The target is the L1 transposable element RRM domain-containing protein from Pleurodeles waltl.

Target sequence: MDLKITDLTVASSAISADIAGFRETGNALDQQLTAVEDQVATLPDQETELRSLRAKDTNLEDRSCRDNVCFFGVPDHIEGSDIKTFLKSLLPDLFGIEFSPPPEFQRVHRIGPPHKATSDKPRPIIACFLRHEQARQVLSAAKTHGPGLPGRSRDKSSCGFLQTDK

Starting minibinder sequence: SAELERFIAGLSQDAANSVLDLIELLRIMADAAEQGAYVDEDELFGNVWSVIEFYLGDSEANRLMRMLRRFYRRERRRARREVARHQ

A model of the two together, with the target as the first chain:
Amino acid sequence: MDLKITDLTVASSAISADIAGFRETGNALDQQLTAVEDQVATLPDQETELRSLRAKDTNLEDRSCRDNVCFFGVPDHIEGSDIKTFLKSLLPDLFGIEFSPPPEFQRVHRIGPPHKATSDKPRPIIACFLRHEQARQVLSAAKTHGPGLPGRSRDKSSCGFLQTDK
Amino acid sequence: SAELERFIAGLSQDAANSVLDLIELLRIMADAAEQGAYVDEDELFGNVWSVIEFYLGDSEANRLMRMLRRFYRRERRRARREVARHQ
Repeated sequence: MDLKITDLTVASSAISADIAGFRETGNALDQQLTAVEDQVATLPDQETELRSLRAKDTNLEDRSCRDNVCFFGVPDHIEGSDIKTFLKSLLPDLFGIEFSPPPEFQRVHRIGPPHKATSDKPRPIIACFLRHEQARQVLSAAKTHGPGLPGRSRDKSSCGFLQTDK
Repeated sequence: SAELERFIAGLSQDAANSVLDLIELLRIMADAAEQGAYVDEDELFGNVWSVIEFYLGDSEANRLMRMLRRFYRRERRRARREVARHQ
């Protein structure tokens, strides 16, 4: 009889200890959940800041390229699939310039739909030269001699080469 | 501006990319003009129009042209102020 009472007391104490352990685990989980909730609450602000920094980076990259030249009147699709290689081969012949080193570009692309046949105006090309002196050589030659290829299908008077100084 | 950004947001990805390229073109030309280069504005905006007309009907194209002309004028003023700071 006393052994049965003792057994129930031990079982009751073990159950009480298990309940206390579950309470401690629950409190720890609640603390972890609160920490996760705090981290989640900062995500919208962090996303906003990241978006702002990416926009500033893009703007700074655009501003850091000061050797942009625009090409007008270059017949569409004459460049094939690699417009940088096309310009590297075209510019020396077109302007009578010997580049040393060959022209190098940070970015070159046409403006407008990539697959549509052009009207009577070819799509403009934006080219960002890596070397300031090469951009200046092109613009100087264009002012003095123009594009230099009579009989091309483009309008010579509309083939302009403009560069931001610096 | 906000008006131009909202207009671009309503475009297809290809049209939006082309309009962003035109904005860059206009900034380059505005800087060049204020640094002494001759810029034929009729020819410039003729080229802008030839790009826009691939994507937009006349009503939207004319609206965008008005916004781009305003943007170009603002960029000319900004560039003029930058030149004045060096003098």

All structures here are computed rather than measured, so read every effect on binding as a prediction.

Round 1 makes Q35N in helix 2 of the starting design, our first incumbent. The binder's Gln35 rests against the target's Asp165 and hydrogen-bonds to its backbone. For the Q35N variant, the predicted strength of binding holds about steady. Asn35 instead makes a backbone hydrogen bond with target Lys143, while binder Glu24 loses touch with target Ile126. One polar contact may simply substitute for another. A tie leaves the incumbent in place.

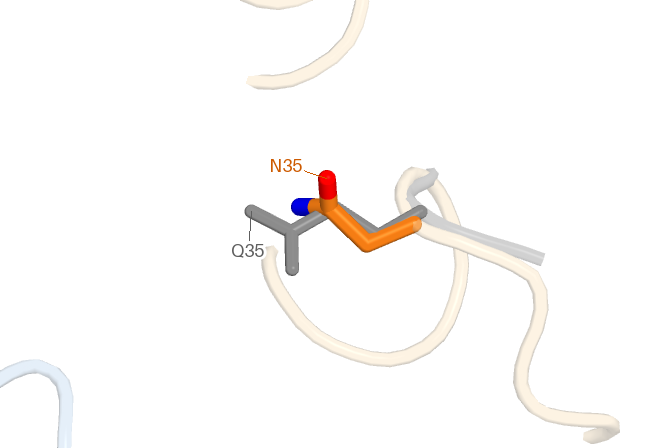
Q35N, with the old side chain in gray and the new in orange; target residues, blue in close-ups, are too distant to be drawn here. Dashes in these pictures mark polar contacts in a single prediction; a bond that most other predictions lack is treated as absent in the text.

Round 2 tries I28Q, also in helix 2, where the binder's Ile28 lies against Asn68, Cys70 and Ile126 on the target's strands. Modelled engagement of the target wanes sharply, and the mutation is dropped. The variant cannot be placed on the target with confidence, so there are no new contacts to interpret. A likely reason is that an amide gives up favorable interactions with water when it enters a site suited to a hydrocarbon.

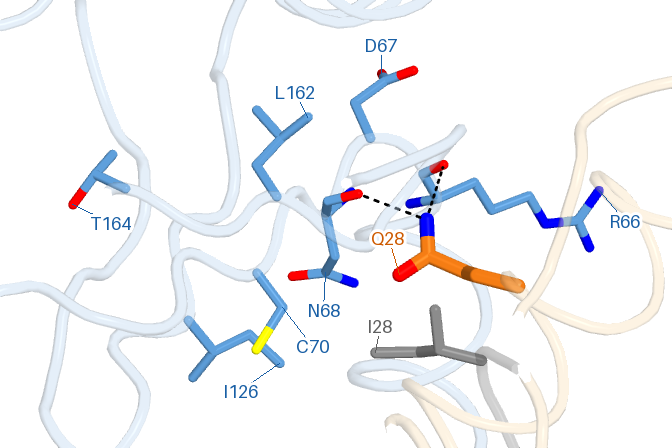
I28Q, shown with target residues including Asn68, Cys70 and Ile126.

Round 3 introduces S18Q in helix 2. The binder's Ser18 only grazes the target loop made of Ile111, Gly112 and Pro113. In the model, S18Q appears to compromise binding, so serine stays. Gln18 meets target Gly112 and hydrogen-bonds to its backbone, and binder Val51 also reaches that glycine, but binder Phe54 loses target Lys116. Accommodating a long side chain beside this loop may cost more than the hydrogen bond returns.

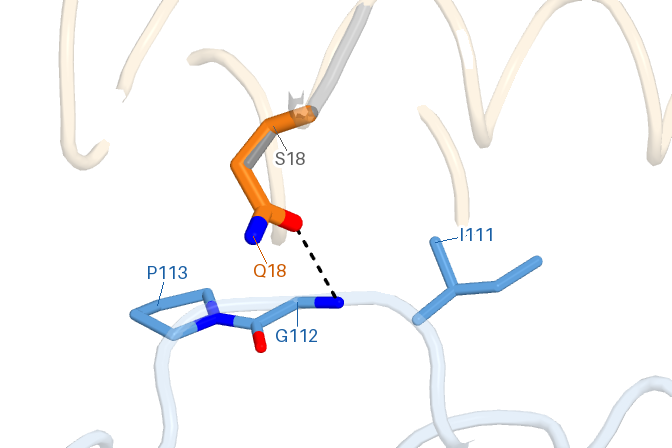
S18Q beside the target's Ile111, Gly112 and Pro113.

Round 4 makes Y38F in a binder loop, where Tyr38 has only a glancing contact with target Leu162. According to the prediction, the variant binds much as the incumbent does, and it is not kept. Phe38 has no lasting contact with the target, which suggests that the hydroxyl was contributing little.

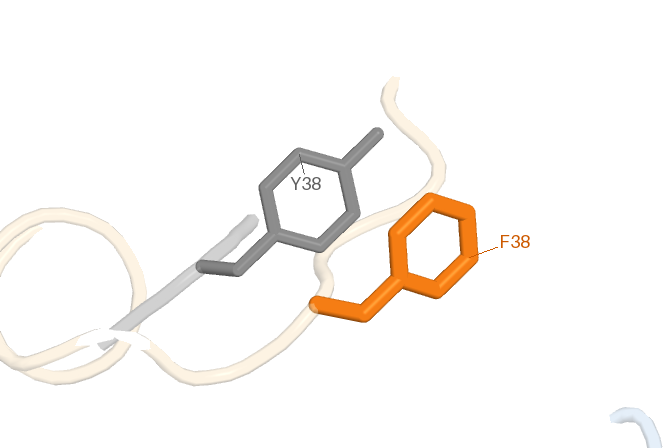
Y38F, with no target residue near enough to be drawn.

Round 5 pairs L25F in helix 2 with E43Y in helix 3. The binder's Leu25 sits among target Cys70, Phe72, Ile111 and Ile126, and its Glu43 forms a salt bridge with target Lys121. For this variant, the predicted strength of binding shrinks greatly, and the incumbent stands. No reliable bound arrangement emerges. A rigid ring might crowd the hydrophobic patch, and tyrosine cannot supply the charge for a salt bridge, but the two effects cannot be separated here.

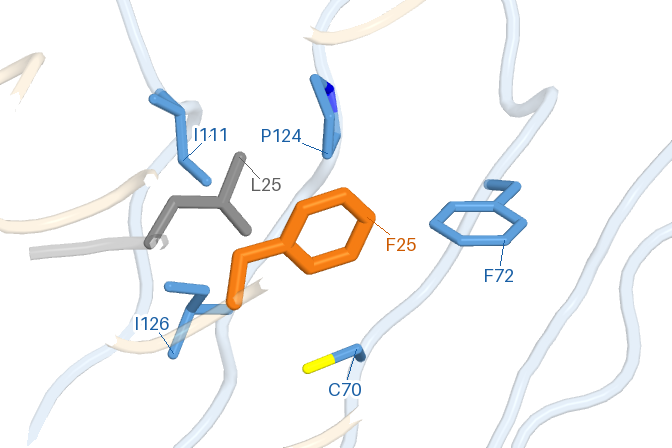
L25F among the target's Cys70, Phe72, Ile111, Pro124 and Ile126.

Round 6 tries E43D, shortening the binder side chain that pairs with target Lys121. Computed engagement of the target persists essentially unchanged, so glutamate remains. Asp43 keeps the salt bridge, and binder Leu25 picks up target Pro124. Lysine is long and flexible, which probably lets it meet either acid.

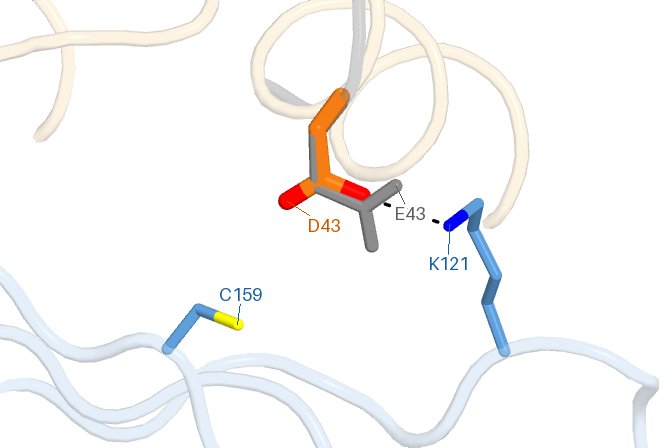
E43D with the target's Lys121 and Cys159.

Round 7 places E82M in helix 4, where the binder's Glu82 has no regular partner on the target. The mutation appears neutral for predicted binding and is left behind. Met82 finds no partner either, as one would expect outside the interface. Elsewhere, binder Tyr38 gains target Pro147 and binder Glu24 loses target Ile126, with no evident net effect.

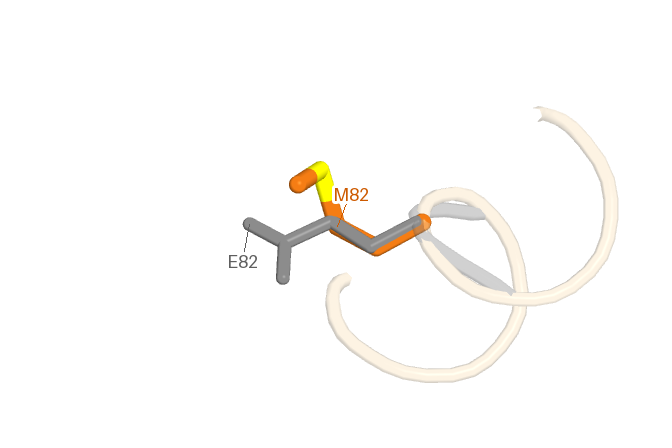
E82M, with no target residue close enough to appear.

Round 8 combines N47W and F54N in helix 3. The binder's Asn47 touches target Phe72, while its Phe54 leans on target Pro113 and Lys116. The prediction has this variant binding worse than the incumbent, and neither mutation is kept. Trp47 spreads across target Phe72, Lys121 and Pro122, Asn54 retains only Pro113, and the binder shifts on the target. The bulky indole could force that shift, or losing the phenyl ring could loosen the hold on the loop. Notice that added contacts at one position need not improve the whole.

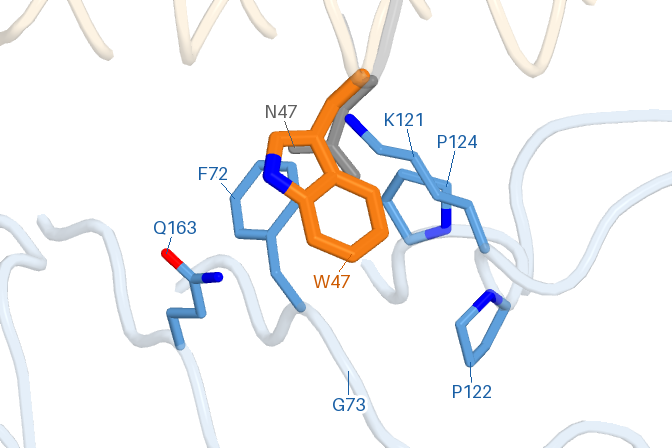
N47W, shown with target residues including Phe72, Lys121 and Pro122.

Round 9 makes L25I, changing the shape of the binder side chain that meets target Cys70, Phe72, Ile111 and Ile126. For the L25I variant, the expected strength of binding shrinks, and the incumbent is retained. Ile25 no longer reaches Ile126. Its binder neighbors suffer too: Glu24 loses its salt bridge with target Arg107, and Ile28 loses target Asn68 and Cys70. Isoleucine branches closer to the backbone than leucine does, which may disturb how helix 2 settles onto the strands.

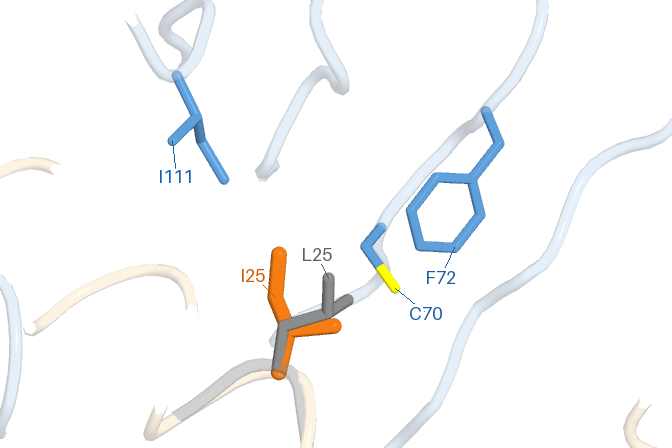
L25I against the target's Cys70, Phe72 and Ile111.

Round 10 tries S18F at the binder serine that skims target Ile111, Gly112 and Pro113. Predicted engagement of the target wanes, and the mutation is set aside. The model offers no trustworthy placement for this variant. Taken with S18Q, the result suggests that there is limited room for large side chains beside this loop.

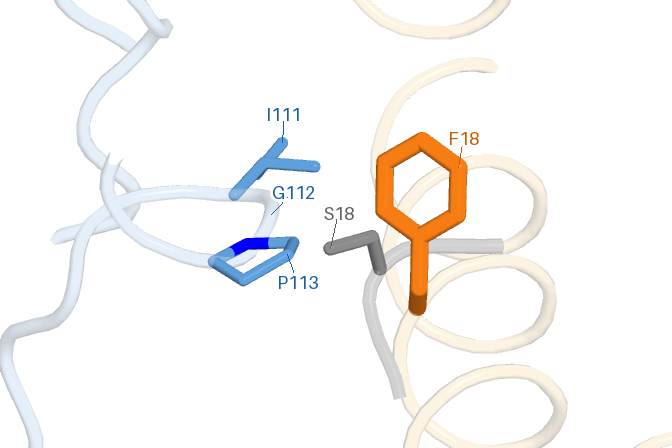
S18F next to the target's Ile111, Gly112 and Pro113.

Round 11 introduces L25M, again replacing the binder leucine that contacts target Cys70, Phe72, Ile111 and Ile126. In the model, L25M appears to boost binding, and this variant becomes the incumbent. Met25 keeps Cys70, Phe72 and Ile111 and exchanges Ile126 for Pro124, while binder Phe54 lets go of target Lys116. An unbranched, flexible hydrophobic chain can probably follow this surface more closely than either leucine or isoleucine.

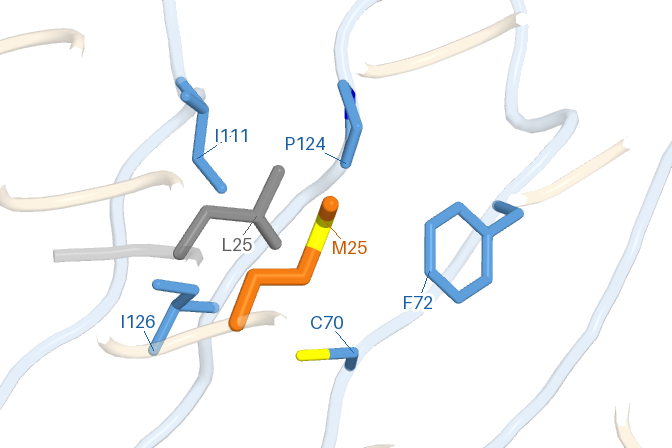
L25M among the target's Cys70, Phe72, Ile111, Pro124 and Ile126.

Round 12 adds V51I in helix 3, where the binder's Val51 touches target Ile111. According to the prediction, the variant binds better than the incumbent, so V51I is carried forward with L25M. Ile51 reaches target Gly112 and Pro124 as well as Ile111. Next door, binder Ser50 gains contact with target Lys121 and loses a backbone hydrogen bond with target Lys116. The extra carbon plausibly fills a small gap while preserving valine's branching.

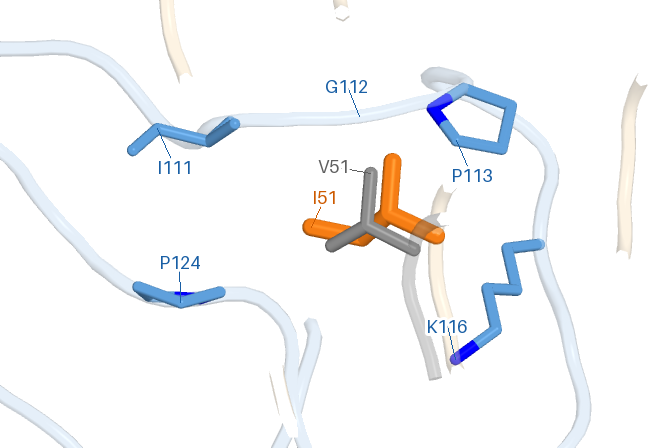
V51I, shown with target residues including Ile111, Gly112 and Pro124.

Round 13 couples V39L with the reversal I51V. The binder's Val39 lies in a loop without sustained target contact, whereas its Ile51 meets target Ile111, Gly112 and Pro124. For this pair, the computed strength of binding shrinks, and the incumbent stays. Leu39 remains unengaged, and Val51 falls back to Ile111 alone. Because round 12 isolated position 51, the shorter side chain there is the likelier cause, although V39L is not tested separately.

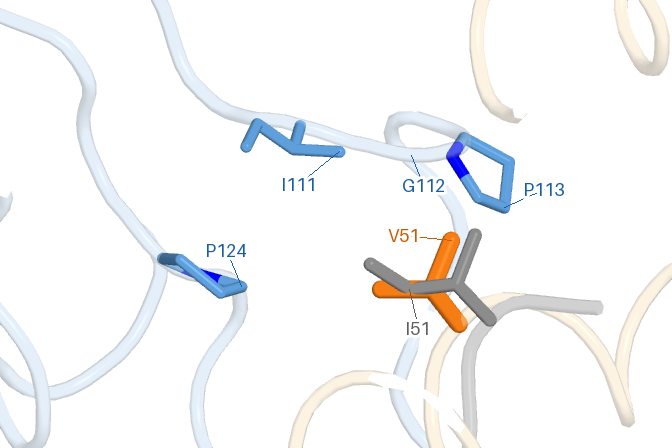
I51V beside the target's Ile111, Gly112, Pro113 and Pro124.

Round 14 makes L20Q in helix 2, where the binder's Leu20 has no consistent contact with the target. Modelled engagement persists at about the same level, and leucine is retained. Gln20 likewise makes no steady contact. Compare this with I28Q: the cost of putting glutamine on this helix seems to depend on whether the position presses against the target.

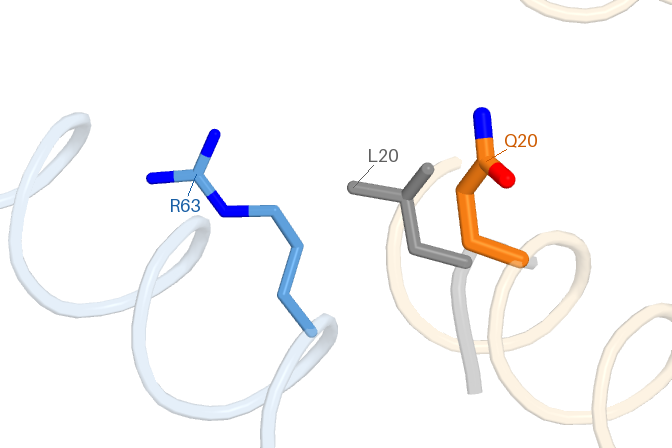
L20Q with the target's Arg63.

Round 15 brings together A37V in a loop and N47Y in helix 3. The binder's Ala37 brushes target Leu139 and Lys143, and in the incumbent its Asn47 touches target Phe72 and Pro124. The pair appears to boost predicted binding, and both mutations join the incumbent. Val37 makes only light contact with target Leu139, Lys143 and Cys159, while Tyr47 keeps Phe72 and Pro124 and adds target Lys121. Binder Ile28 gains target Val69, and binder Ile51 loses Pro124. An aromatic ring is a plausible match for phenylalanine, proline and the hydrocarbon stem of lysine, but neither mutation is tried alone, so the credit belongs to the pair.

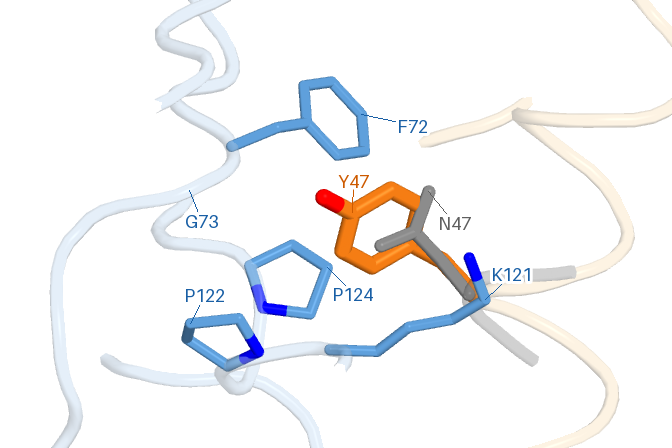
N47Y, shown with target residues including Phe72, Lys121 and Pro124.

Round 16 tries V37L at the binder valine that lightly touches target Leu139, Lys143 and Cys159. The variant is predicted to bind about as well as the incumbent, so valine stays. Leu37 settles against target Ala142, Lys143, Leu162 and Gln163. The contacts do not explain why this fuller packing brings no gain.

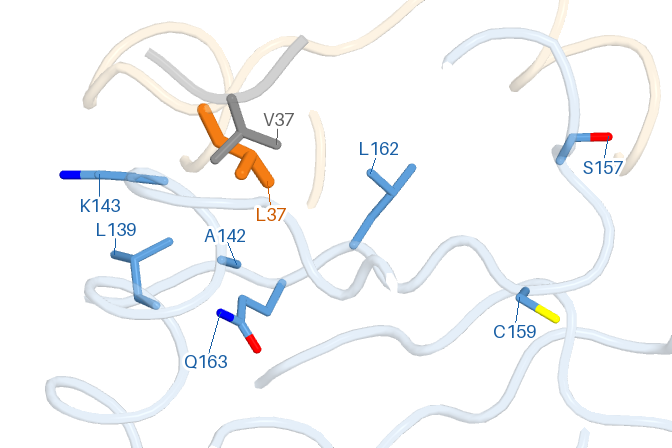
V37L, shown with target residues including Ala142, Lys143, Leu162 and Gln163.

Round 17 combines S18N and R27Q in helix 2. The binder's Ser18 still just reaches target Ile111, Gly112 and Pro113, and its Arg27 has no stable target contact. For this variant, the predicted strength of binding is little changed, and neither mutation is adopted. Gln27 stays unengaged, while Asn18 touches target Gly112 and hydrogen-bonds to its backbone. Glutamine makes the same bond in round 3, so the shorter amide may be easier to accommodate, though the rest of the binder also differs between these rounds.

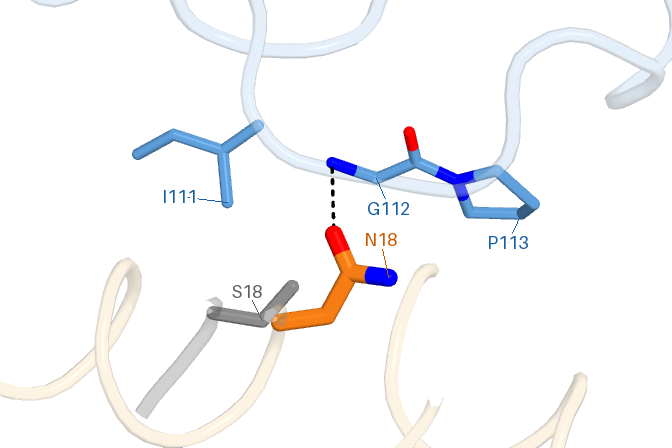
S18N beside the target's Ile111, Gly112 and Pro113.

The best design overall is the incumbent from round 15, carrying L25M, A37V, N47Y and V51I. It is predicted to bind far better than the starting design, and its interface is modelled with confidence.

Final sequence: SAELERFIAGLSQDAANSVLDLIEMLRIMADAAEQGVYVDEDELFGYVWSIIEFYLGDSEANRLMRMLRRFYRRERRRARREVARHQ

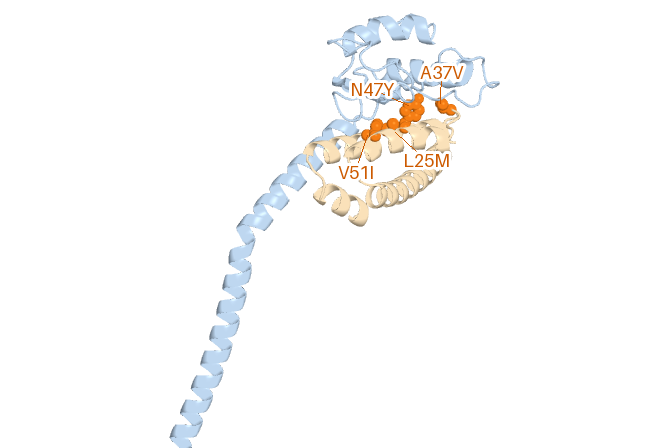
The whole final complex, with the target in pale blue, the binder in pale orange and the side chains that differ from the start as orange spheres.

For this target, the predictions favor a closely fitted hydrophobic face built from the binder's helices 2 and 3. On helix 2, they prefer flexible methionine at position 25, against target Cys70, Phe72, Ile111 and Pro124, and nonpolar isoleucine at 28, against target Asn68, Val69 and Cys70. On helix 3, they prefer isoleucine to valine at 51, beside target Ile111 and Gly112. Tyrosine at 47, over target Phe72, Lys121 and Pro124, is favored when accompanied by valine at 37.

Around that center in the model, binder Leu22 covers target Ile111, binder Met29 and Leu44 meet target Phe72, and binder Phe54 and Tyr55 lie on target Pro113. Acidic side chains complement the target's nearby basic ones: binder Asp21 pairs with target Arg63 and hydrogen-bonds to His109, and binder Glu24 pairs with target Arg107. None of these supporting positions is varied alone, so their importance is inferred from the structure.

The predictions argue against glutamine at binder position 28, isoleucine at 25 and large side chains at 18, and against the combinations L25F with E43Y and N47W with F54N. They are largely indifferent to the mutations tried at 20, 35, 38 and 82, and to which acid occupies 43. Above all, they favor getting side-chain shape to match the target's surface around Phe72 and Ile111.